# A minibinder against the helix and sheet of a HicA toxin

The binder covers a surface where a helix meets the neighbouring strands of a HicA family addiction module toxin from Bacillota. The target's helix presents lysine, arginine and leucine side chains, while its strands carry a mix of aromatic, aliphatic and charged residues.

Target sequence: MASWKDFRKFLLNDGWIFVRHGSRDDIYEKELPNGEILRTRVSKSSGEIGKGLFSQILKKDLGGITKEEFNKTLKKKKK

Starting binder sequence: MSADEILRALDEEFEGLSPILRRLAKRLAKINIRRRGKGISMREAREIVRDVVSYFEEMAEEMGEEEFVELMETNFENHDKRS

Modelled complex:
Amino acid sequence: MASWKDFRKFLLNDGWIFVRHGSRDDIYEKELPNGEILRTRVSKSSGEIGKGLFSQILKKDLGGITKEEFNKTLKKKKK
Amino acid sequence: MSADEILRALDEEFEGLSPILRRLAKRLAKINIRRRGKGISMREAREIVRDVVSYFEEMAEEMGEEEFVELMETNFENHDKRS
């Protein structure tokens, strides 16, 4: 299971750029090499992302990456 | 007006942040201002700056300044790789 905190870390590690600070969520965008722009939102609430919602986020917002790919990026660290 | 000139005009908006957070917040604000293009108004630029500052304040409070600084430094490096 992924938390909203983990999701924010994933986005920052994966090169997404914060673009808007909403009252309930933050908006991030990432420009792909082909010029396509991905967009997603992250809840400011604490806790876990619902399992159905997390599957939709991976599929619809993050370009169809797997949970394994998400977790690998989440644990990436700059030396 | 360039993004650098805009940020100088809005410098007081960043005064609540630590020196390290201020530098990083200005960099993020510059990215967002430049994405809006050369037609950005000062009103729009101020909204961008205030959003970035609020975001930085909340993230530093939630995860601690040191961890957030590391994340933002990694983020900018990865953004520069056109990821």
């Amino acid at each position: 299971m992924a938390s909203w905190k983990d999701f924010r870390k994933f986005l920052l590690n994966d090169g997404w750029i914060f673009v808007r600070h909403g009252s309930r969520d933050d908006i991030y965008e990432k420009e792909l090499p082909n010029g396509e722009i991905l967009r997603t939102r992250v809840s400011k609430s604490s806790g876990e992302i619902g399992k159905g919602l997390f599957s939709q986020i991976l599929k619809k917002d993050l370009g169809g990456i797997t949970k394994e790919e998400f977790n690998k990026t989440l644990k990436k660290k700059k030396k | 007006m360039s993004a650098d000139e805009i940020l100088r005009a809005l410098d007081e908006e960043f005064e609540g942040l630590s020196p390290i957070l201020r530098r990083l917040a200005k960099r993020l604000a510059k990215i967002n201002i430049r994405r809006r293009g050369k037609g950005i108004s000062m009103r729009e630029a101020r909204e961008i700056v205030r959003d970035v500052v609020s975001y930085f304040e909340e993230m530093a409070e939630e995860m601690g300044e040191e961890e957030f600084v590391e994340l933002m430094e990694t983020n900018f490096e990865n953004h520069d790789k056109r990821s």

All structures and mutation effects here come from computation, and none has been measured in an experiment. Each design is compared with the parent sequence, meaning the best one so far.

## Helix 4, the tail and the contact with target F18

The first design, E to N at position 77, leaves predicted binding about the same. Neither side chain makes a steady target contact from this spot in binder helix 4, so the charge seems to matter little. The parent sequence keeps E77.

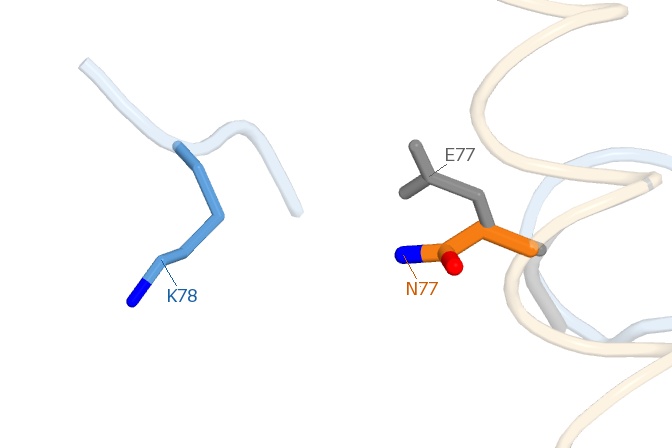
E to N at position 77 near target K78, with the old side chain gray, the new one orange and target residues blue. Here and below, any dashes link polar atoms that lie close in one sampled model; only those that persist from model to model count as bonds in the text.

With V to D at position 52, the binder is predicted to bind far more weakly. The valine in helix 3 rests against target F18, whereas aspartate hydrogen bonds to target H21 in a shifted pose. Binder N32 and D51 lose their hydrogen bonds to the target backbone, although helix 4 gains others. A carboxylate is probably a poor partner for the nonpolar ring, and V52 stays.

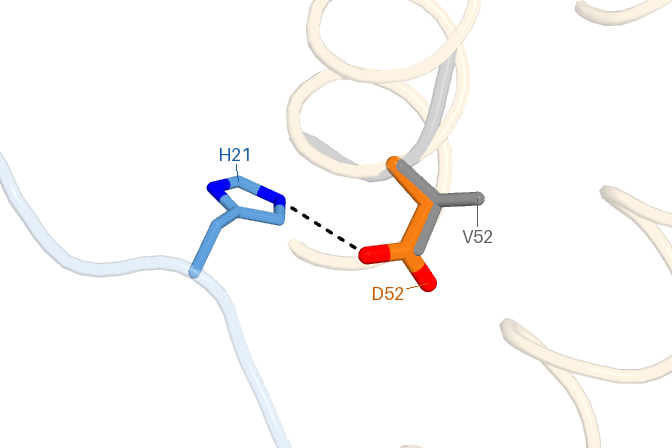
V to D at position 52 with target H21, the old binder overlaid on the new pose.

Changing R to K at position 82 has no real effect on predicted affinity. The arginine, in the binder's tail, only grazes target E31, and lysine finds no lasting partner. Binder E58 also loses its contacts with target H21 and K44, apparently at little cost. The mutation is not kept.

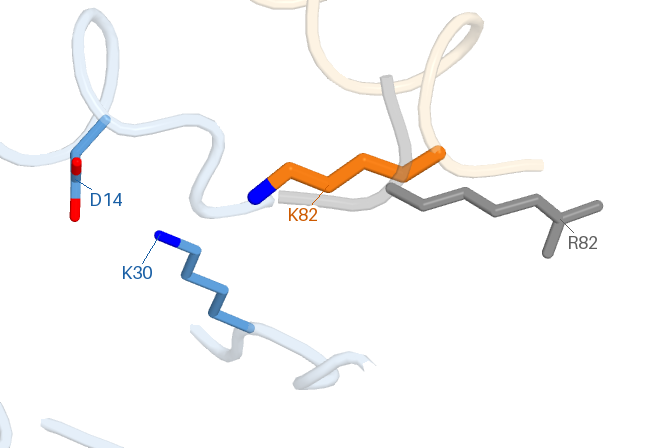
R to K at position 82, shown with target D14 and K30.

E to A at position 77 is expected neither to help nor to hurt. Alanine, like glutamate and asparagine, has no stable contact with the target here, and the parent sequence is unchanged.

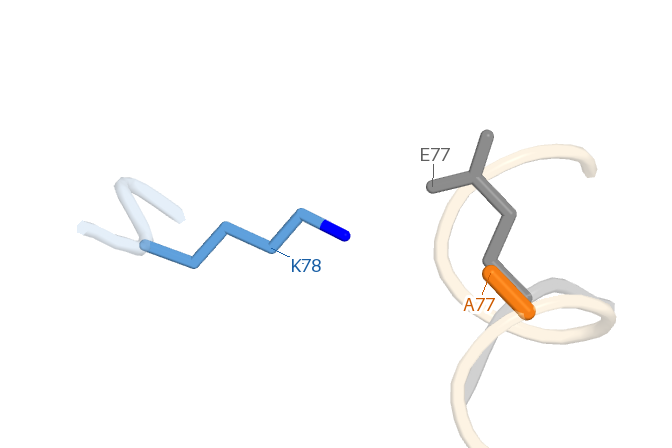
E to A at position 77, shown with target K78.

## Helix 4 near target L12 and I17

The design with M to Q at position 72 is expected to be a stronger binder and becomes the parent sequence. Methionine lies against target L12, while glutamine makes no steady contact, so the local contacts do not explain the gain. Elsewhere, binder R35 reaches target I17, and S54 and the backbone of D51 hydrogen bond to target H21, while some packing against target V19 and H21 is lost. The benefit may come from this resettling of the interface.

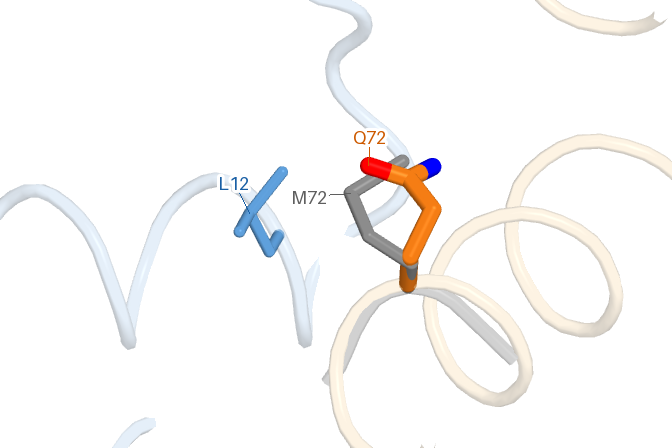
M to Q at position 72 beside target L12.

Predicted affinity decreases with F to I at position 76. The phenylalanine has no steady target contact and isoleucine merely brushes target I17, yet the pose shifts. Despite some new contacts, binder R35 comes off target I17, N75 stops packing against target L12, and N78 loses its hydrogen bond to target N13. F76 may support the binder's own fold, and it is retained.

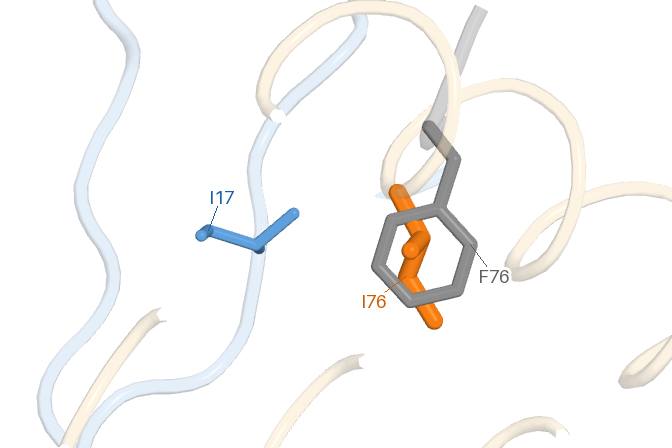
F to I at position 76 with target I17, the old binder overlaid on the new pose.

## Helix 3 across the target's strands and helix

V to F at position 52 is expected to hurt severely and is discarded. Valine sits against target F18, but with phenylalanine the complex cannot be modelled reliably, so there are no new contacts to interpret. Together with the aspartate result, this suggests that the site needs a side chain that is both small and nonpolar.

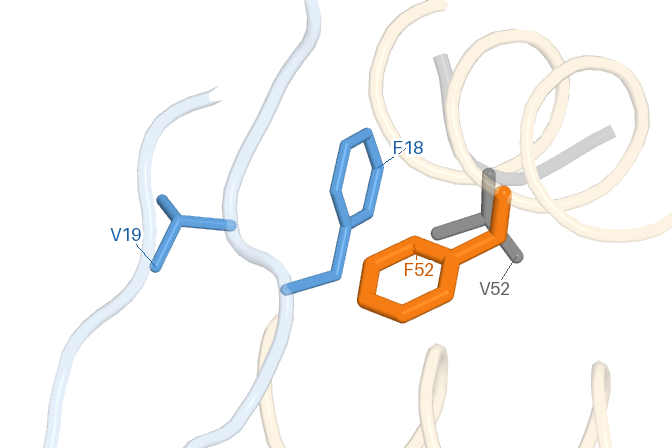
V to F at position 52, shown with target F18 and V19.

For D to L at position 51, predicted binding is much weaker. The aspartate touches target F18, R20 and H21, and is hydrogen bonded to both the side chain and the backbone of H21. Leucine still touches R20 and H21 but loses the hydrogen bonds and the F18 contact, and binder R35 leaves target I17. Exposed backbone on a strand generally needs a polar partner, which probably explains why leucine cannot stand in. D51 stays.

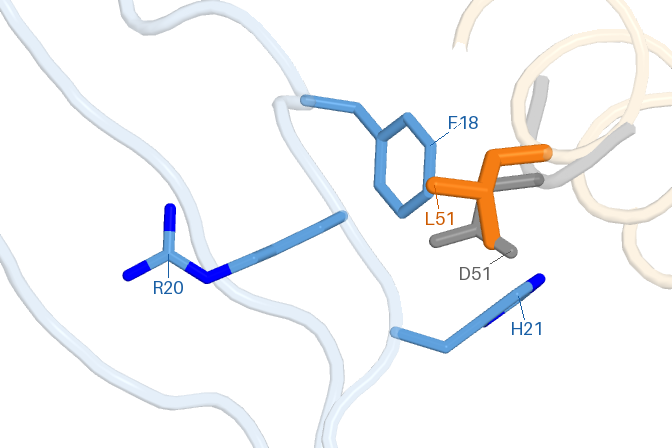
D to L at position 51 among target F18, R20 and H21.

The mutation Y to F at position 55 gives a design predicted to bind more weakly. Both rings pack against target F18 and Y28, but only tyrosine hydrogen bonds to Y28. The missing hydroxyl is the likely cause, and a new salt bridge from binder E62 to target R8 does not make up for it. The parent sequence keeps Y55.

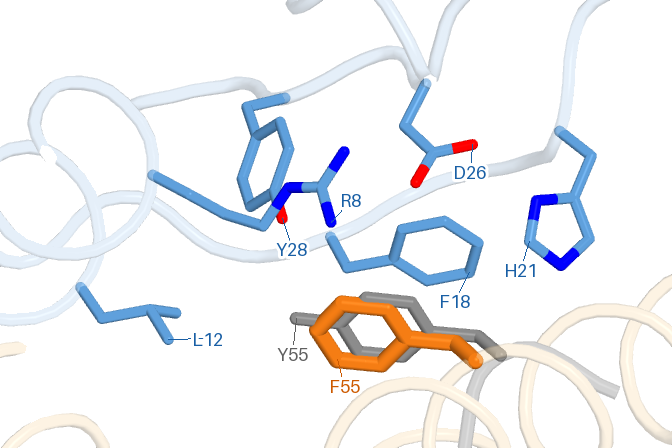
Y to F at position 55, with target residues including F18, H21 and Y28.

With E to L at position 62, predicted affinity increases, and the mutation is carried forward. Glutamate has no steady partner in the parent sequence, whereas leucine lies against target K5. Binder M63 also gains contact with K5, and binder F68 with target L12. A lysine has a long hydrocarbon stem beneath its charge, so a basic patch can plausibly suit a nonpolar neighbour better than an acidic one.

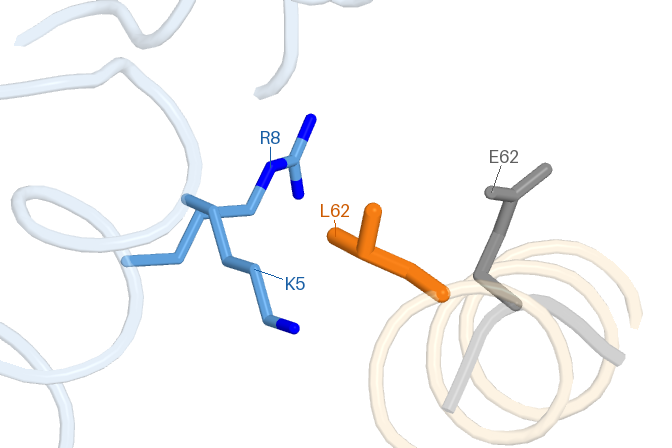
E to L at position 62, shown with target K5 and R8.

## Helix 4 and the tail around the end of the target helix

L to I at position 71 makes essentially no difference to predicted binding. Either isomer touches target L12. The recently gained contacts of binder M63 and F68 disappear, which suggests that they are not the main source of the gain at position 62. L71 remains.

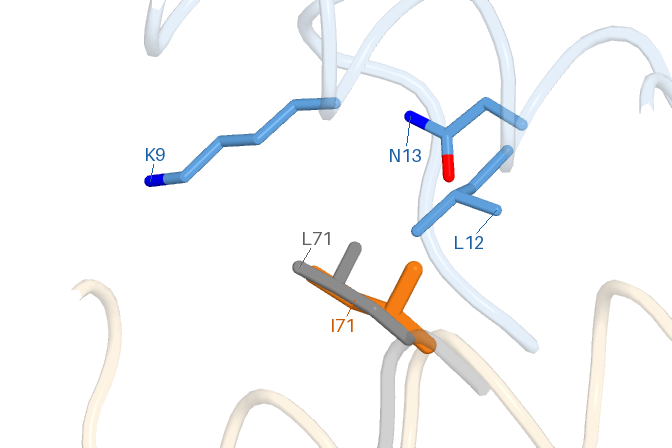
L to I at position 71 next to target K9, L12 and N13.

The design carrying N to A at position 75 is predicted to bind more tightly and takes over as the parent sequence. Asparagine hydrogen bonds to the backbone of target L12 and W16. Alanine gives up those side-chain bonds but still packs against L12, now with a hydrogen bond between the two backbones. Binder L28 gains contact with target I17, and binder T74 with target N13. The smaller, helix-favoring residue probably lets the proteins sit closer together.

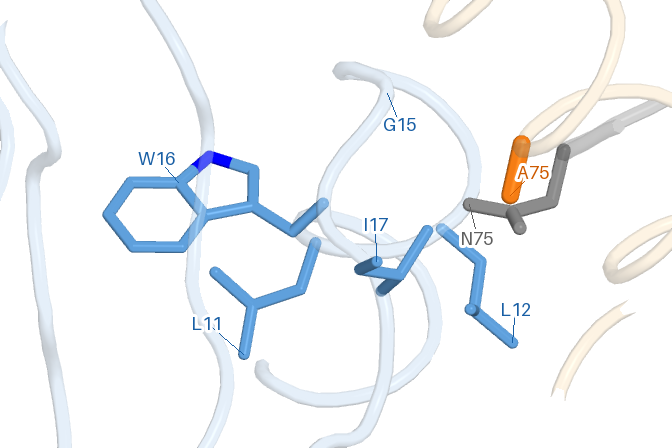
N to A at position 75, with target residues including L12, W16 and I17.

Predicted affinity holds level for H to Y at position 79. Both rings rest on target I17, and the tyrosine hydroxyl finds no additional partner, so the two appear interchangeable. H79 is left in place.

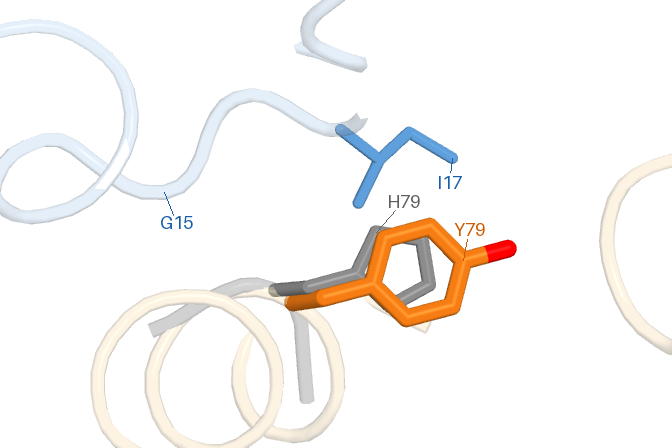
H to Y at position 79, shown with target G15 and I17.

After N to Y at position 78, the binder is expected to be about as strong as before. Asparagine hydrogen bonds to the backbone of target N13. Tyrosine instead reaches the backbone of target E31 and leans on target G15 and K30. The exchange seems to be an even one and is not adopted.

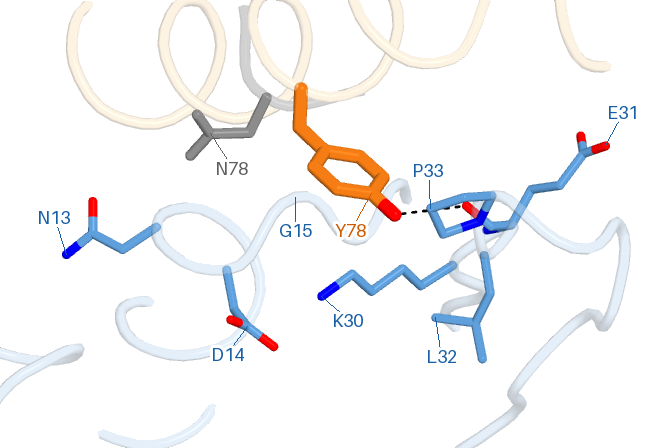
N to Y at position 78, with target residues including N13, G15, K30 and E31.

R to N at position 82 leaves predicted binding much as it is. In the current parent sequence the arginine forms a salt bridge with target E31, while asparagine only skims target K30 through P33. Such a bridge from a loop at the rim probably contributes little, since water competes for both charges. R82 stays.

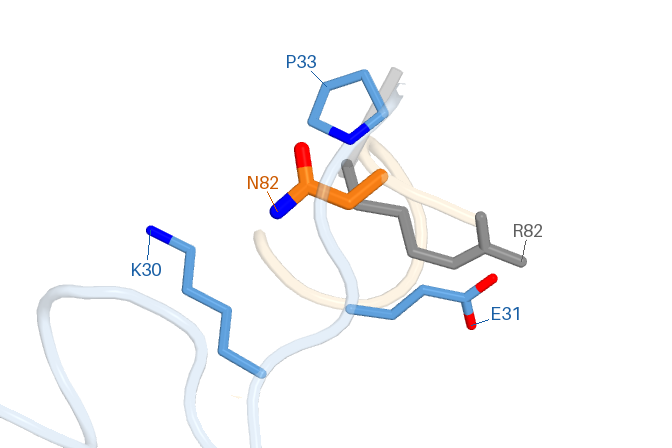
R to N at position 82 near target K30, E31 and P33.

## Helix 3 at target K5

Changing L to D at position 62 yields what is expected to be a weaker binder, so L62 is kept. The leucine's packing against target K5 gives way to a hydrogen bond from the binder backbone to that lysine. Leucine outperforms both acidic residues here, which supports the idea that nonpolar contact matters more than an opposite charge at this spot.

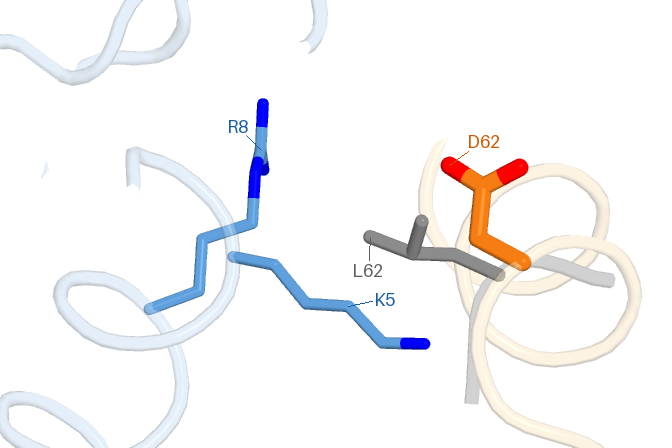
L to D at position 62, shown with target K5 and R8.

## The interface as a whole

The best design combines M to Q at position 72, E to L at position 62 and N to A at position 75. It is predicted to bind far more tightly than the starting binder, and its interface is modelled with confidence.

Final binder sequence: MSADEILRALDEEFEGLSPILRRLAKRLAKINIRRRGKGISMREAREIVRDVVSYFEEMAELMGEEEFVELQETAFENHDKRS

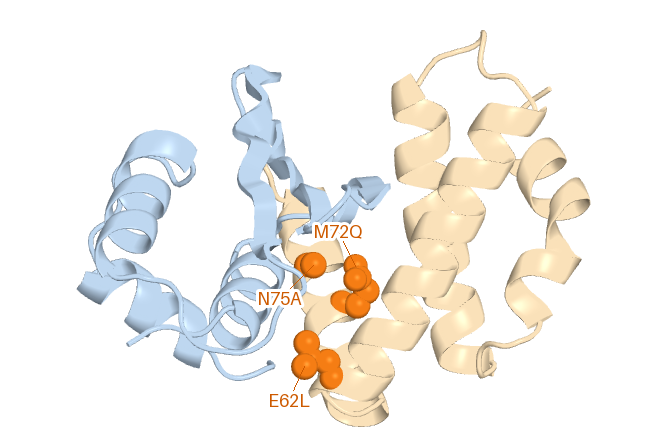
The final complex, with the target pale blue, the binder pale orange and the side chains that differ from the start as orange spheres.

The predictions favor a binder whose helix 3 is anchored on target F18, H21 and Y28. That calls for an aspartate at position 51 to hydrogen bond with H21, a compact nonpolar valine at 52 against F18, and a tyrosine at 55 whose hydroxyl reaches Y28. Along the target helix, they favor leucine at 62 against K5 and a small alanine at 75 against L12. Glutamine is preferred to methionine at 72, and phenylalanine to isoleucine at 76, though both preferences seem indirect.

Binder positions 71, 77, 78, 79 and 82 tolerate the substitutions tried. The changes to avoid, by these predictions, are an acidic or bulky residue at 52, loss of the hydrogen-bonding groups at 51 and 55, and an acid at 62, however well it seems to match the nearby lysine.